# Editing a minibinder against a Paenibacillus Hsp90 activator homologue

The target was the Activator of Hsp90 ATPase homologue 1/2-like C-terminal domain-containing protein from Paenibacillus.

Target sequence: MTIKHEIFIEKELDLVWRAWTEEDRVKAWLAPAARIEPWEGGKYELYFSPNDQGPTGCRLIKYEQPRALQFEWKGPEIFAETMNQDGDLTMVQVNFKQLEDLTRLSVMHIGWKNTPQGMAARQWHVRTWLQLLDELKAELESKESILSRP

Starting minibinder sequence: SRRRRARRRREQWLTQVIWAAEILIEMAKATDDGSSLVKPTKRLESEFNAFAAKNNRPDTAGEAATALSKLRRLISIVKAKQ

Predicted complex (target, then binder):
Amino acid sequence: MTIKHEIFIEKELDLVWRAWTEEDRVKAWLAPAARIEPWEGGKYELYFSPNDQGPTGCRLIKYEQPRALQFEWKGPEIFAETMNQDGDLTMVQVNFKQLEDLTRLSVMHIGWKNTPQGMAARQWHVRTWLQLLDELKAELESKESILSRP
Amino acid sequence: SRRRRARRRREQWLTQVIWAAEILIEMAKATDDGSSLVKPTKRLESEFNAFAAKNNRPDTAGEAATALSKLRRLISIVKAKQ
């Protein structure tokens, strides 16, 4: 069971890559707060609640600039029992490809449990990823966004 | 603008809460024993209350009302299944 999304963005590959790998840019679309160490094995910690203060422990598993990124994912608290226990972390894989004046962005989210709770968590994330990726594309293609600036 | 982005984020968060409530409602309807849904329901309620306390804004009041309505329905169904 896998979530797969693909979008095409009218923006150069480098800026699309930086939208995923720089804390100030990630905070514009993916999560309100983030701690990112941009190298393989570095932190990739996203904080979705203003009261989150502890480290999530999520790490970059793959950091192949500018083509591929893979990181561990912790879900929201309502799905913590299925998603956030030791050995239960899901994984997000992001692939980037330059196509003339477009960047093709592919997002895969894997590691879902085949239980009612795991399937509910997956269904919520399918919807949420579509919302987030729509925002990412709009920000990157907008002249007013930090994401669209070198 | 910064204000437009902040409004969009509030709207997105409220939509995420609405979706979570809807999914939990469907799970609650599908079971006679709601005991496994008590903790997720309380967590969702807590997250909504914390958000609402900080983000009481007129421009997303409609979404907040919808989220609250779904949450109250979820709480009611889960209580009935205990």
């Amino acid at each position: 069971m896998t979530i797969k999304h693909e979008i095409f963005i009218e923006k150069e590959l480098d800026l699309v890559w930086r939208a995923w790998t720089e804390e100030d840019r990630v905070k514009a679309w993916l999560a309100p707060a983030a701690r990112i160490e941009p190298w393989e094995g570095g932190k990739y910690e996203l904080y979705f609640s203003p009261n989150d203060q502890g480290p999530t422990g999520c790490r970059l598993i793959k950091y192949e600039q500018p083509r591929a990124l893979q990181f561990e994912w912790k879900g929201p608290e309502i799905f913590a029992e299925t998603m956030n226990q030791d050995g239960d972390l899901t994984m997000v894989q992001v692939n980037f490809k330059q196509l003339e004046d477009l960047t093709r962005l592919s997002v895969m989210h894997i590691g879902w449990k085949n239980t009612p709770q795991g399937m509910a968590a997956r269904q919520w994330h399918v919807r949420t990823w579509l919302q987030l990726l729509d925002e990412l594309k709009a920000e990157l293609e907008s002249k007013e966004s930090i994401l669209s600036r070198p | 603008s910064r204000r437009r982005r902040a409004r969009r984020r509030r709207e997105q968060w409220l939509t995420q809460v609405i979706w979570a409530a809807e999914i939990l409602i469907e799970m609650a309807k599908a079971t006679d024993d709601g005991s496994s849904l008590v903790k997720p329901t309380k967590r969702l309620e807590s997250e909504f209350n914390a958000f609402a306390a900080k983000n009481n804004r007129p421009d997303t009041a409609g979404e907040a009302a919808t989220a609250l309505s779904k949450l109250r329905r979820l709480i009611s169904i889960v209580k009935a299944k205990q």

Nothing here was measured in a lab: the structures and outcomes alike came from computational prediction.

## Step 1: M27Q

M27, on the binder's first helix, rested against target Q117 and A120. With glutamine in its place, computed binding went up, and the variant became the running best. Q27 touched target P116 and A120 and hydrogen-bonded to the P116 backbone, while binder S36 gained a hydrogen bond to target Q117. An amide can donate a hydrogen bond where methionine cannot, which may have helped.

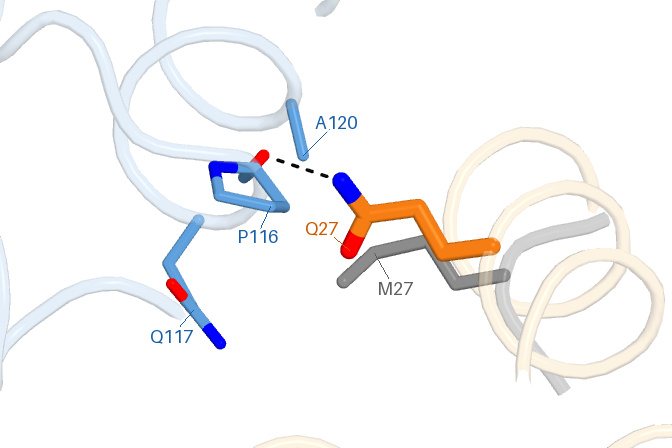
M27Q beside target P116, Q117 and A120, with the old side chain in gray, the new one in orange and target residues in blue. These views use one predicted model apiece and draw its polar contacts as dashes; a bond that most other predictions lack is treated as absent in the text.

## Step 2: Q16M

Binder Q16, in the first helix, lay against target W124, made a backbone hydrogen bond to it and also hydrogen-bonded to target Q131. Methionine here ranked far below the running best and was dropped. It kept the W124 contacts but lost the bond to Q131, and binder Q12 and S36 lost their target contacts too. The amide probably supported a small polar network.

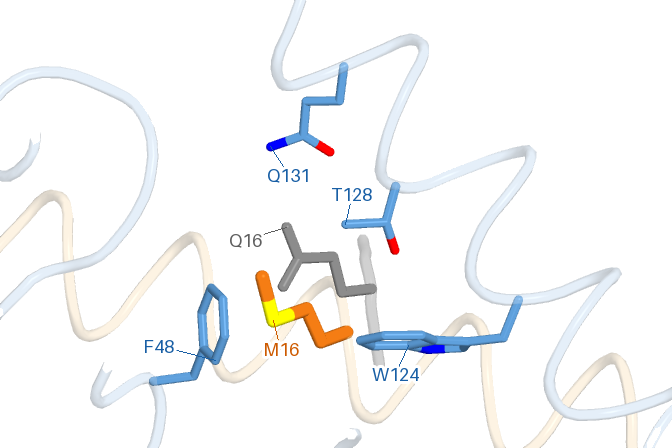
Q16M with target F48, W124, T128 and Q131.

## Step 3: W19Y

Tyrosine replaced the first helix's W19, whose ring lay against target R127 and Q131. The calculation strongly disfavored the edit, so tryptophan stayed. The variant could not be placed reliably on the target. Perhaps a single ring covered those long side chains less well than the broad indole.

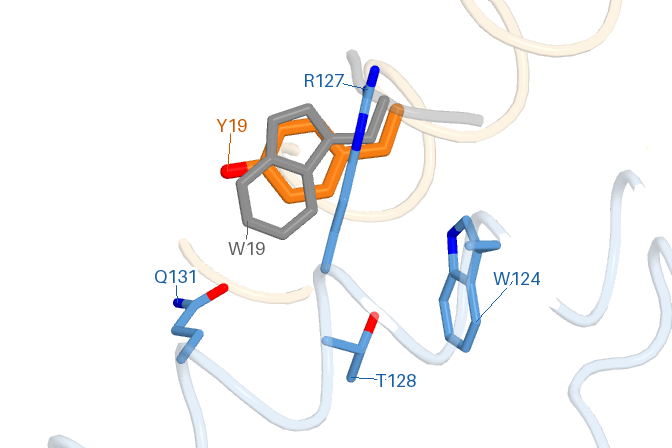
W19Y among target W124, R127, T128 and Q131.

## Step 4: I23Q

One turn along, binder I23 nestled against target A120, Q123 and W124. Changing it to glutamine sent computed binding sharply down, and the running best stood. No dependable bound structure emerged, but a polar amide would plausibly be a poor match for the alanine methyl and tryptophan ring.

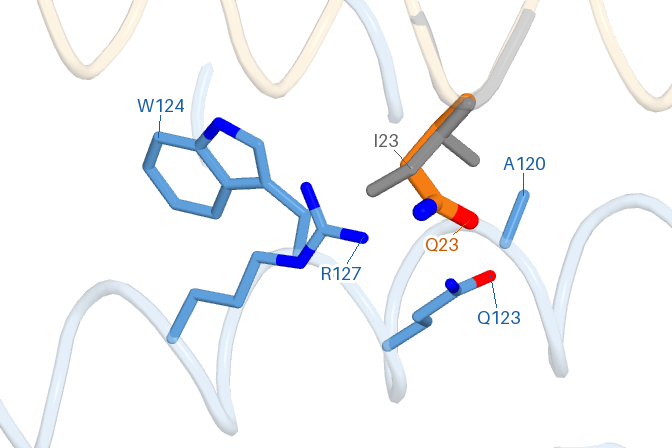
I23Q laid onto the earlier design's pose, with target A120, Q123, W124 and R127.

## Step 5: R43I

On the binder's second helix, R43 touched target E77 and I78, hydrogen-bonded to the E77 backbone and formed a salt bridge with target E81. Isoleucine ranked higher and joined M27Q in the running best. It kept the packing against E77 and I78 without either polar interaction, and binder S36 lost its bond to target Q117. Compact nonpolar contact may have been worth more on this loop than polar bonds that compete with water.

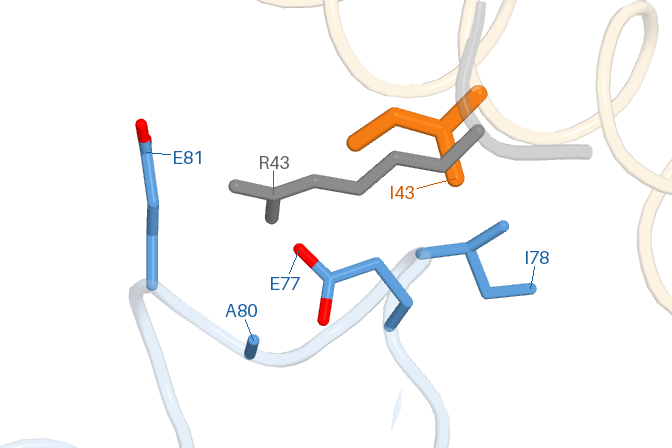
R43I next to target E77, I78, A80 and E81.

## Step 6: I23S

This step put serine in place of binder I23, the neighbor of target A120, Q123 and W124. Computed binding went down, and the edit was set aside. S23 touched A120 and hydrogen-bonded to the W124 backbone, but no longer packed against Q123 or W124. Binder L24 and Q27 gained contacts, while R8, R9 and Q16 lost polar ones. Together with the glutamine result, this suggested a need for hydrophobic bulk.

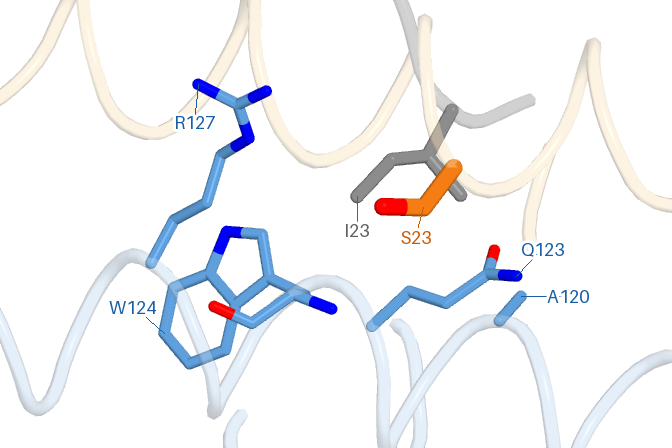
I23S with target A120, Q123, W124 and R127.

## Step 7: L24F

L24, on the first helix, had no consistent contact with the target. The calculation favored phenylalanine, which was carried forward alongside M27Q/R43I. The new ring met target I78 and F79, so the larger side chain probably helped by reaching a hydrophobic loop patch that leucine had not steadily engaged.

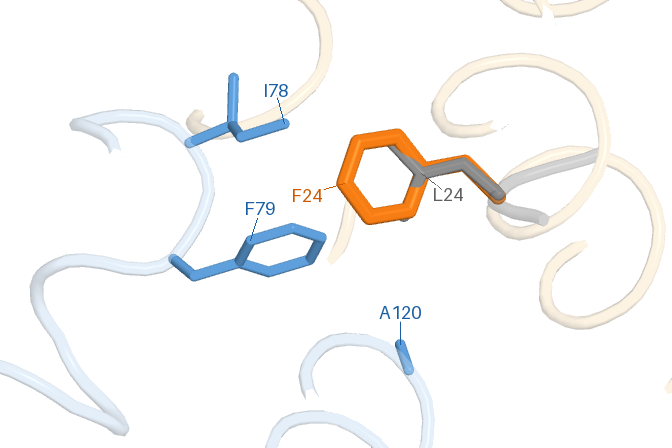
L24F near target I78, F79 and A120.

## Step 8: T15N

Asparagine replaced T15, a first-helix residue that only grazed target Q131. The variant ranked far lower and was discarded. N15 found no lasting partner, although binder S46 and E47 gained hydrogen bonds to target N51 and S49, respectively. These contacts did not explain so large a drop.

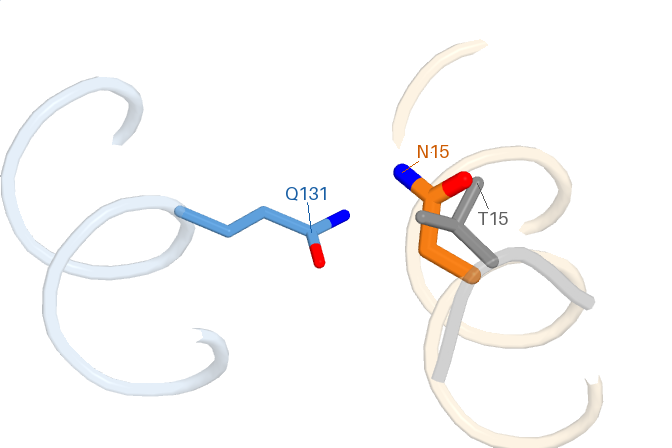
T15N beside target Q131.

## Step 9: Q27M

Binder Q27, which touched target P116 and hydrogen-bonded to its backbone, was changed back to methionine. Computed binding stayed about level, and the running best kept glutamine. M27 gave up the hydrogen bond but lay against target P116, Q117 and A120. Glutamine's earlier advantage apparently depended on context: with binder I43 and F24 present, broader packing seemed to serve as well.

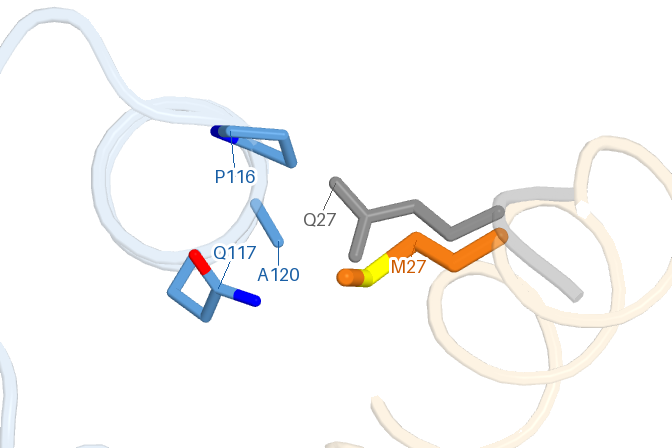
Q27M with target P116, Q117 and A120.

## Step 10: L44K

L44, on the binder's second helix, leaned on target I78. Lysine was heavily disfavored by the calculation, and leucine remained. The predicted complex was too uncertain for its contacts to be read. A likely cost was bringing a charge up against a nonpolar part of the loop.

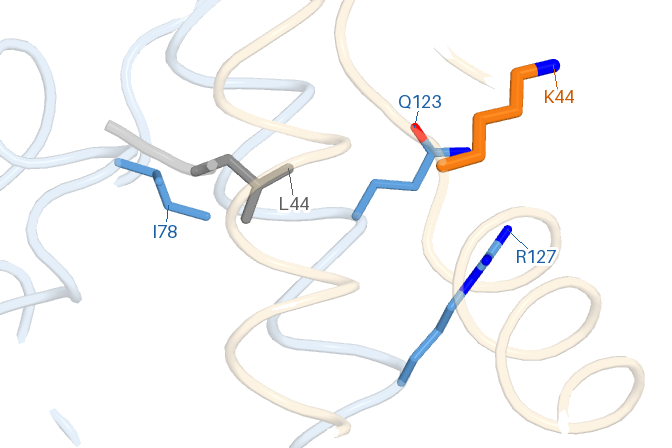
L44K laid onto the earlier design's pose, with target I78, Q123 and R127.

## Step 11: K39Q

Also on the second helix, K39 formed a salt bridge with target E81. Glutamine ranked about the same, leaving the running best unchanged. Q39 made no persistent target contact, which suggested that the salt bridge contributed little, as is common for charge pairs exposed to water.

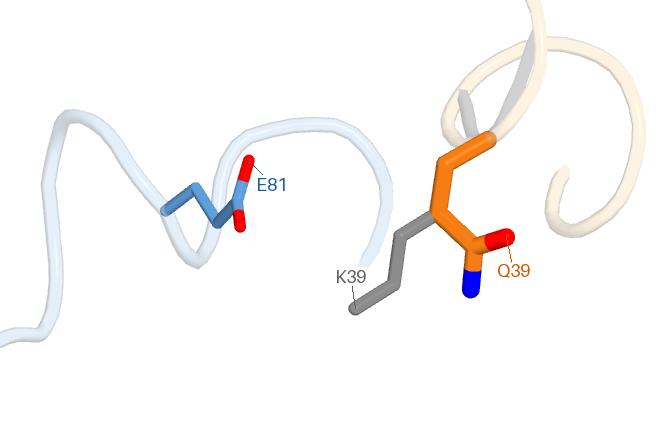
K39Q beside target E81.

## Step 12: F24P

Proline took the place of binder F24, the ring against target I78 and F79. Computed binding fell steeply, so phenylalanine was retained. P24 had no stable contact and the binder shifted: its R8 lost target E135 and E139, while its R9 met target W29 and its R10 met target P32 and P50. Besides removing the ring, proline probably distorted the first helix, since it lacks a backbone NH.

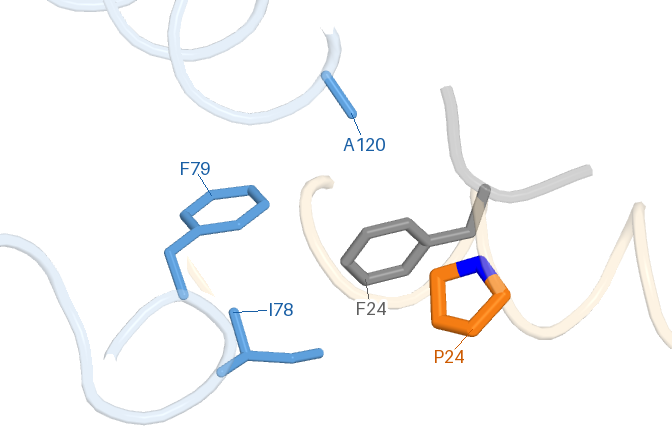
F24P with target I78, F79 and A120.

## Step 13: A20F

The first helix's A20 sat just within reach of target I78 and W124. With phenylalanine there, the design ranked far below the running best and was not kept. The prediction gave no trustworthy placement. The ring may simply have been too large for the space between the helix and the target.

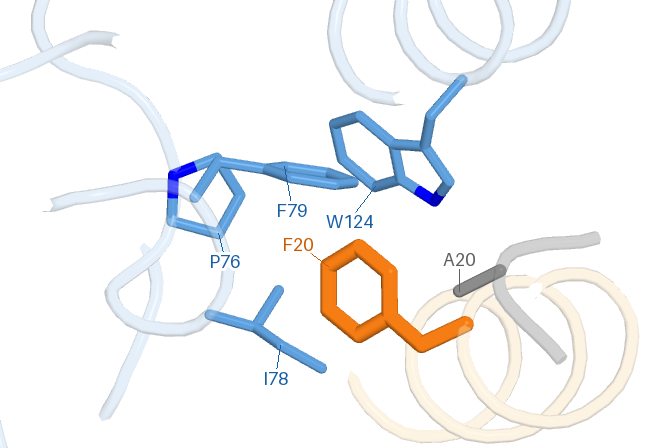
A20F among target P76, I78, F79 and W124.

## Step 14: R9E

R9, early in the binder's first helix, hydrogen-bonded to the backbone of target K27. Reversing its charge with glutamate drove computed binding far down, and arginine stayed. E9 held no steady contact, and binder F24 lost target I78, though a few contacts appeared elsewhere. Glutamate cannot donate a hydrogen bond to a backbone carbonyl, which may account for part of the loss.

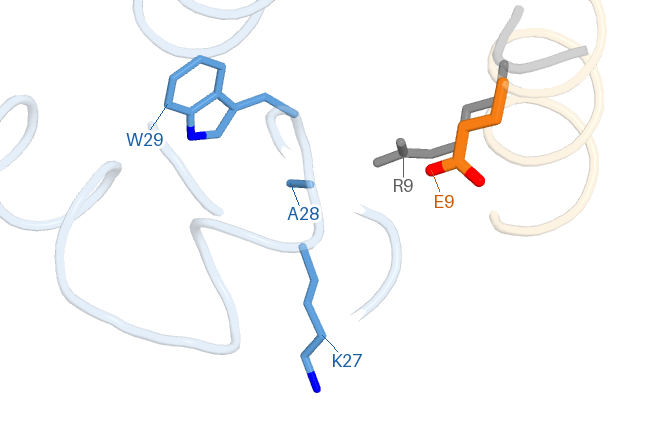
R9E near target K27, A28 and W29.

## Step 15: K39V

Binder K39, the salt-bridge partner of target E81, was changed to valine. The calculation strongly disfavored this variant, and lysine was kept. No reliable binding mode was found. Losing the salt bridge was an unlikely cause, because glutamine had lost it with little effect. Valine branches close to the backbone and may instead have unsettled the second helix.

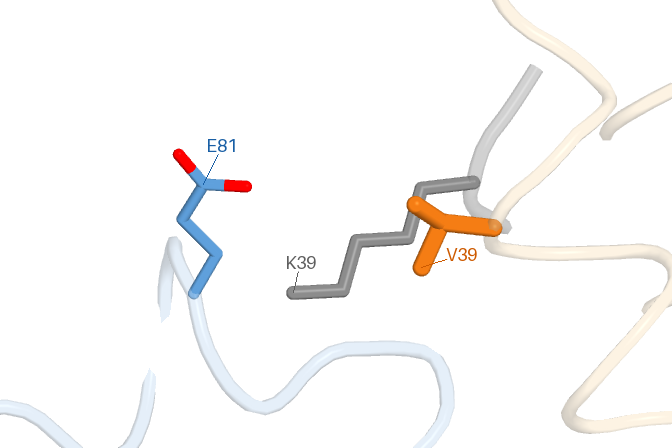
K39V beside target E81.

## Step 16: Q12R

Q12, on the first helix, touched target Q131 and hydrogen-bonded to target E135. Arginine left computed binding essentially unchanged and was not adopted. R12 bonded to the backbone of target W29, touched Q131 and L132, and formed a salt bridge with E135. Binder R8 lost its own hold on E135, however, so the gains and losses may have cancelled.

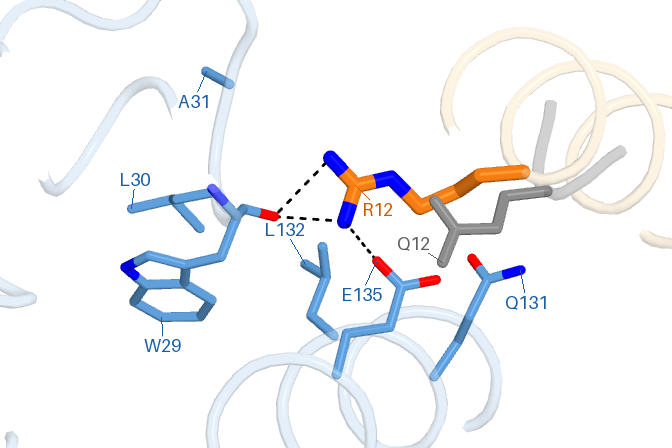
Q12R with target W29, Q131, L132 and E135.

## Step 17: Q16I

Isoleucine replaced binder Q16, which engaged target W124 and hydrogen-bonded to target Q131. The design ranked much lower, and the running best held. As with methionine, the W124 contacts survived and the Q131 bond did not; binder F24 also slipped off target I78. Hydrophobic bulk seemed unable to stand in for the amide.

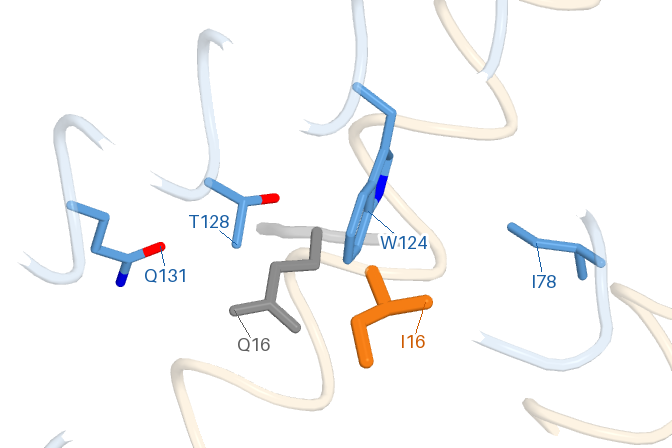
Q16I among target I78, W124, T128 and Q131.

## Step 18: Q16S

The same binder glutamine, with its links to target W124 and Q131, was shortened to serine. Computed binding dropped a long way, and glutamine remained. S16 preserved the W124 contacts but made no bond to Q131, probably because it was too short. All three replacements shared that loss, suggesting that this position needed both polarity and reach.

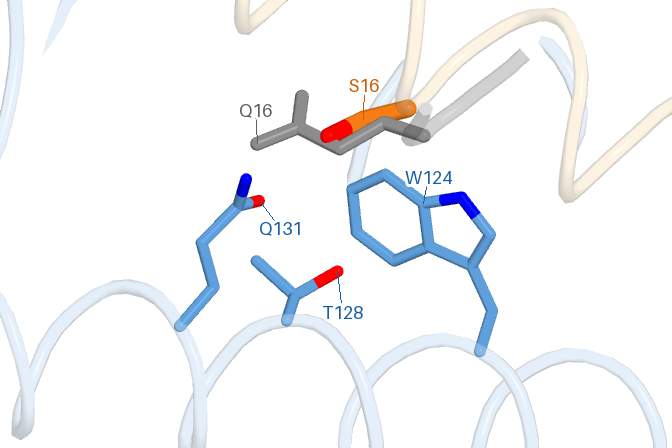
Q16S with target W124, T128 and Q131.

## The overall best: L24F/M27Q/R43I

The best design carried L24F/M27Q/R43I. It ranked far higher than the start, and its interface was predicted with confidence.

Final sequence: SRRRRARRRREQWLTQVIWAAEIFIEQAKATDDGSSLVKPTKILESEFNAFAAKNNRPDTAGEAATALSKLRRLISIVKAKQ

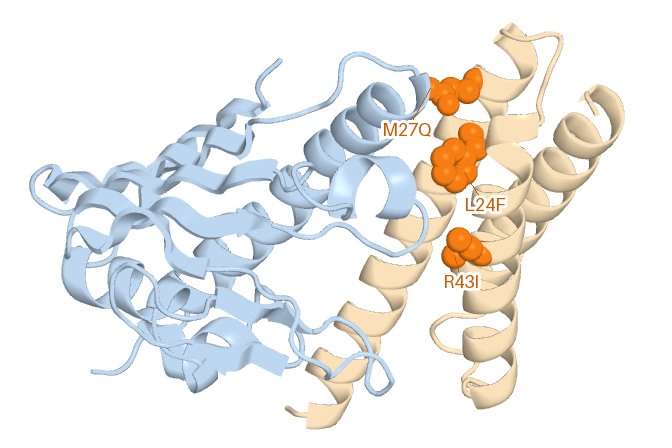
The whole final complex, with the target in pale blue, the binder in pale orange and the L24F/M27Q/R43I side chains as orange spheres.

## What the predictions favored against this target

The binder's first helix carried most of the modelled interface. The predictions favored glutamine at 16 to reach target Q131, tryptophan at 19 across target R127 and Q131, and hydrophobic isoleucine at 23 against target A120, Q123 and W124. Arginine at 9, bonded to the target backbone, was much preferred to glutamate. Binder R8 paired with target E135 and E139, and binder E22 with target R127, though neither was edited.

The target's loop around I78 and F79 was best met with nonpolar side chains: phenylalanine at binder position 24, isoleucine at 43 and leucine at 44. There was more freedom elsewhere in the best design, where glutamine or arginine at 12, glutamine or methionine at 27, and lysine or glutamine at 39 ranked alike.

The calculations argued against losing the amide at 16, a smaller ring at 19, a bulky ring at 20, polar residues at 23 and lysine at 44. They also disfavored proline at 24, valine at 39 and, for unclear reasons, asparagine at 15.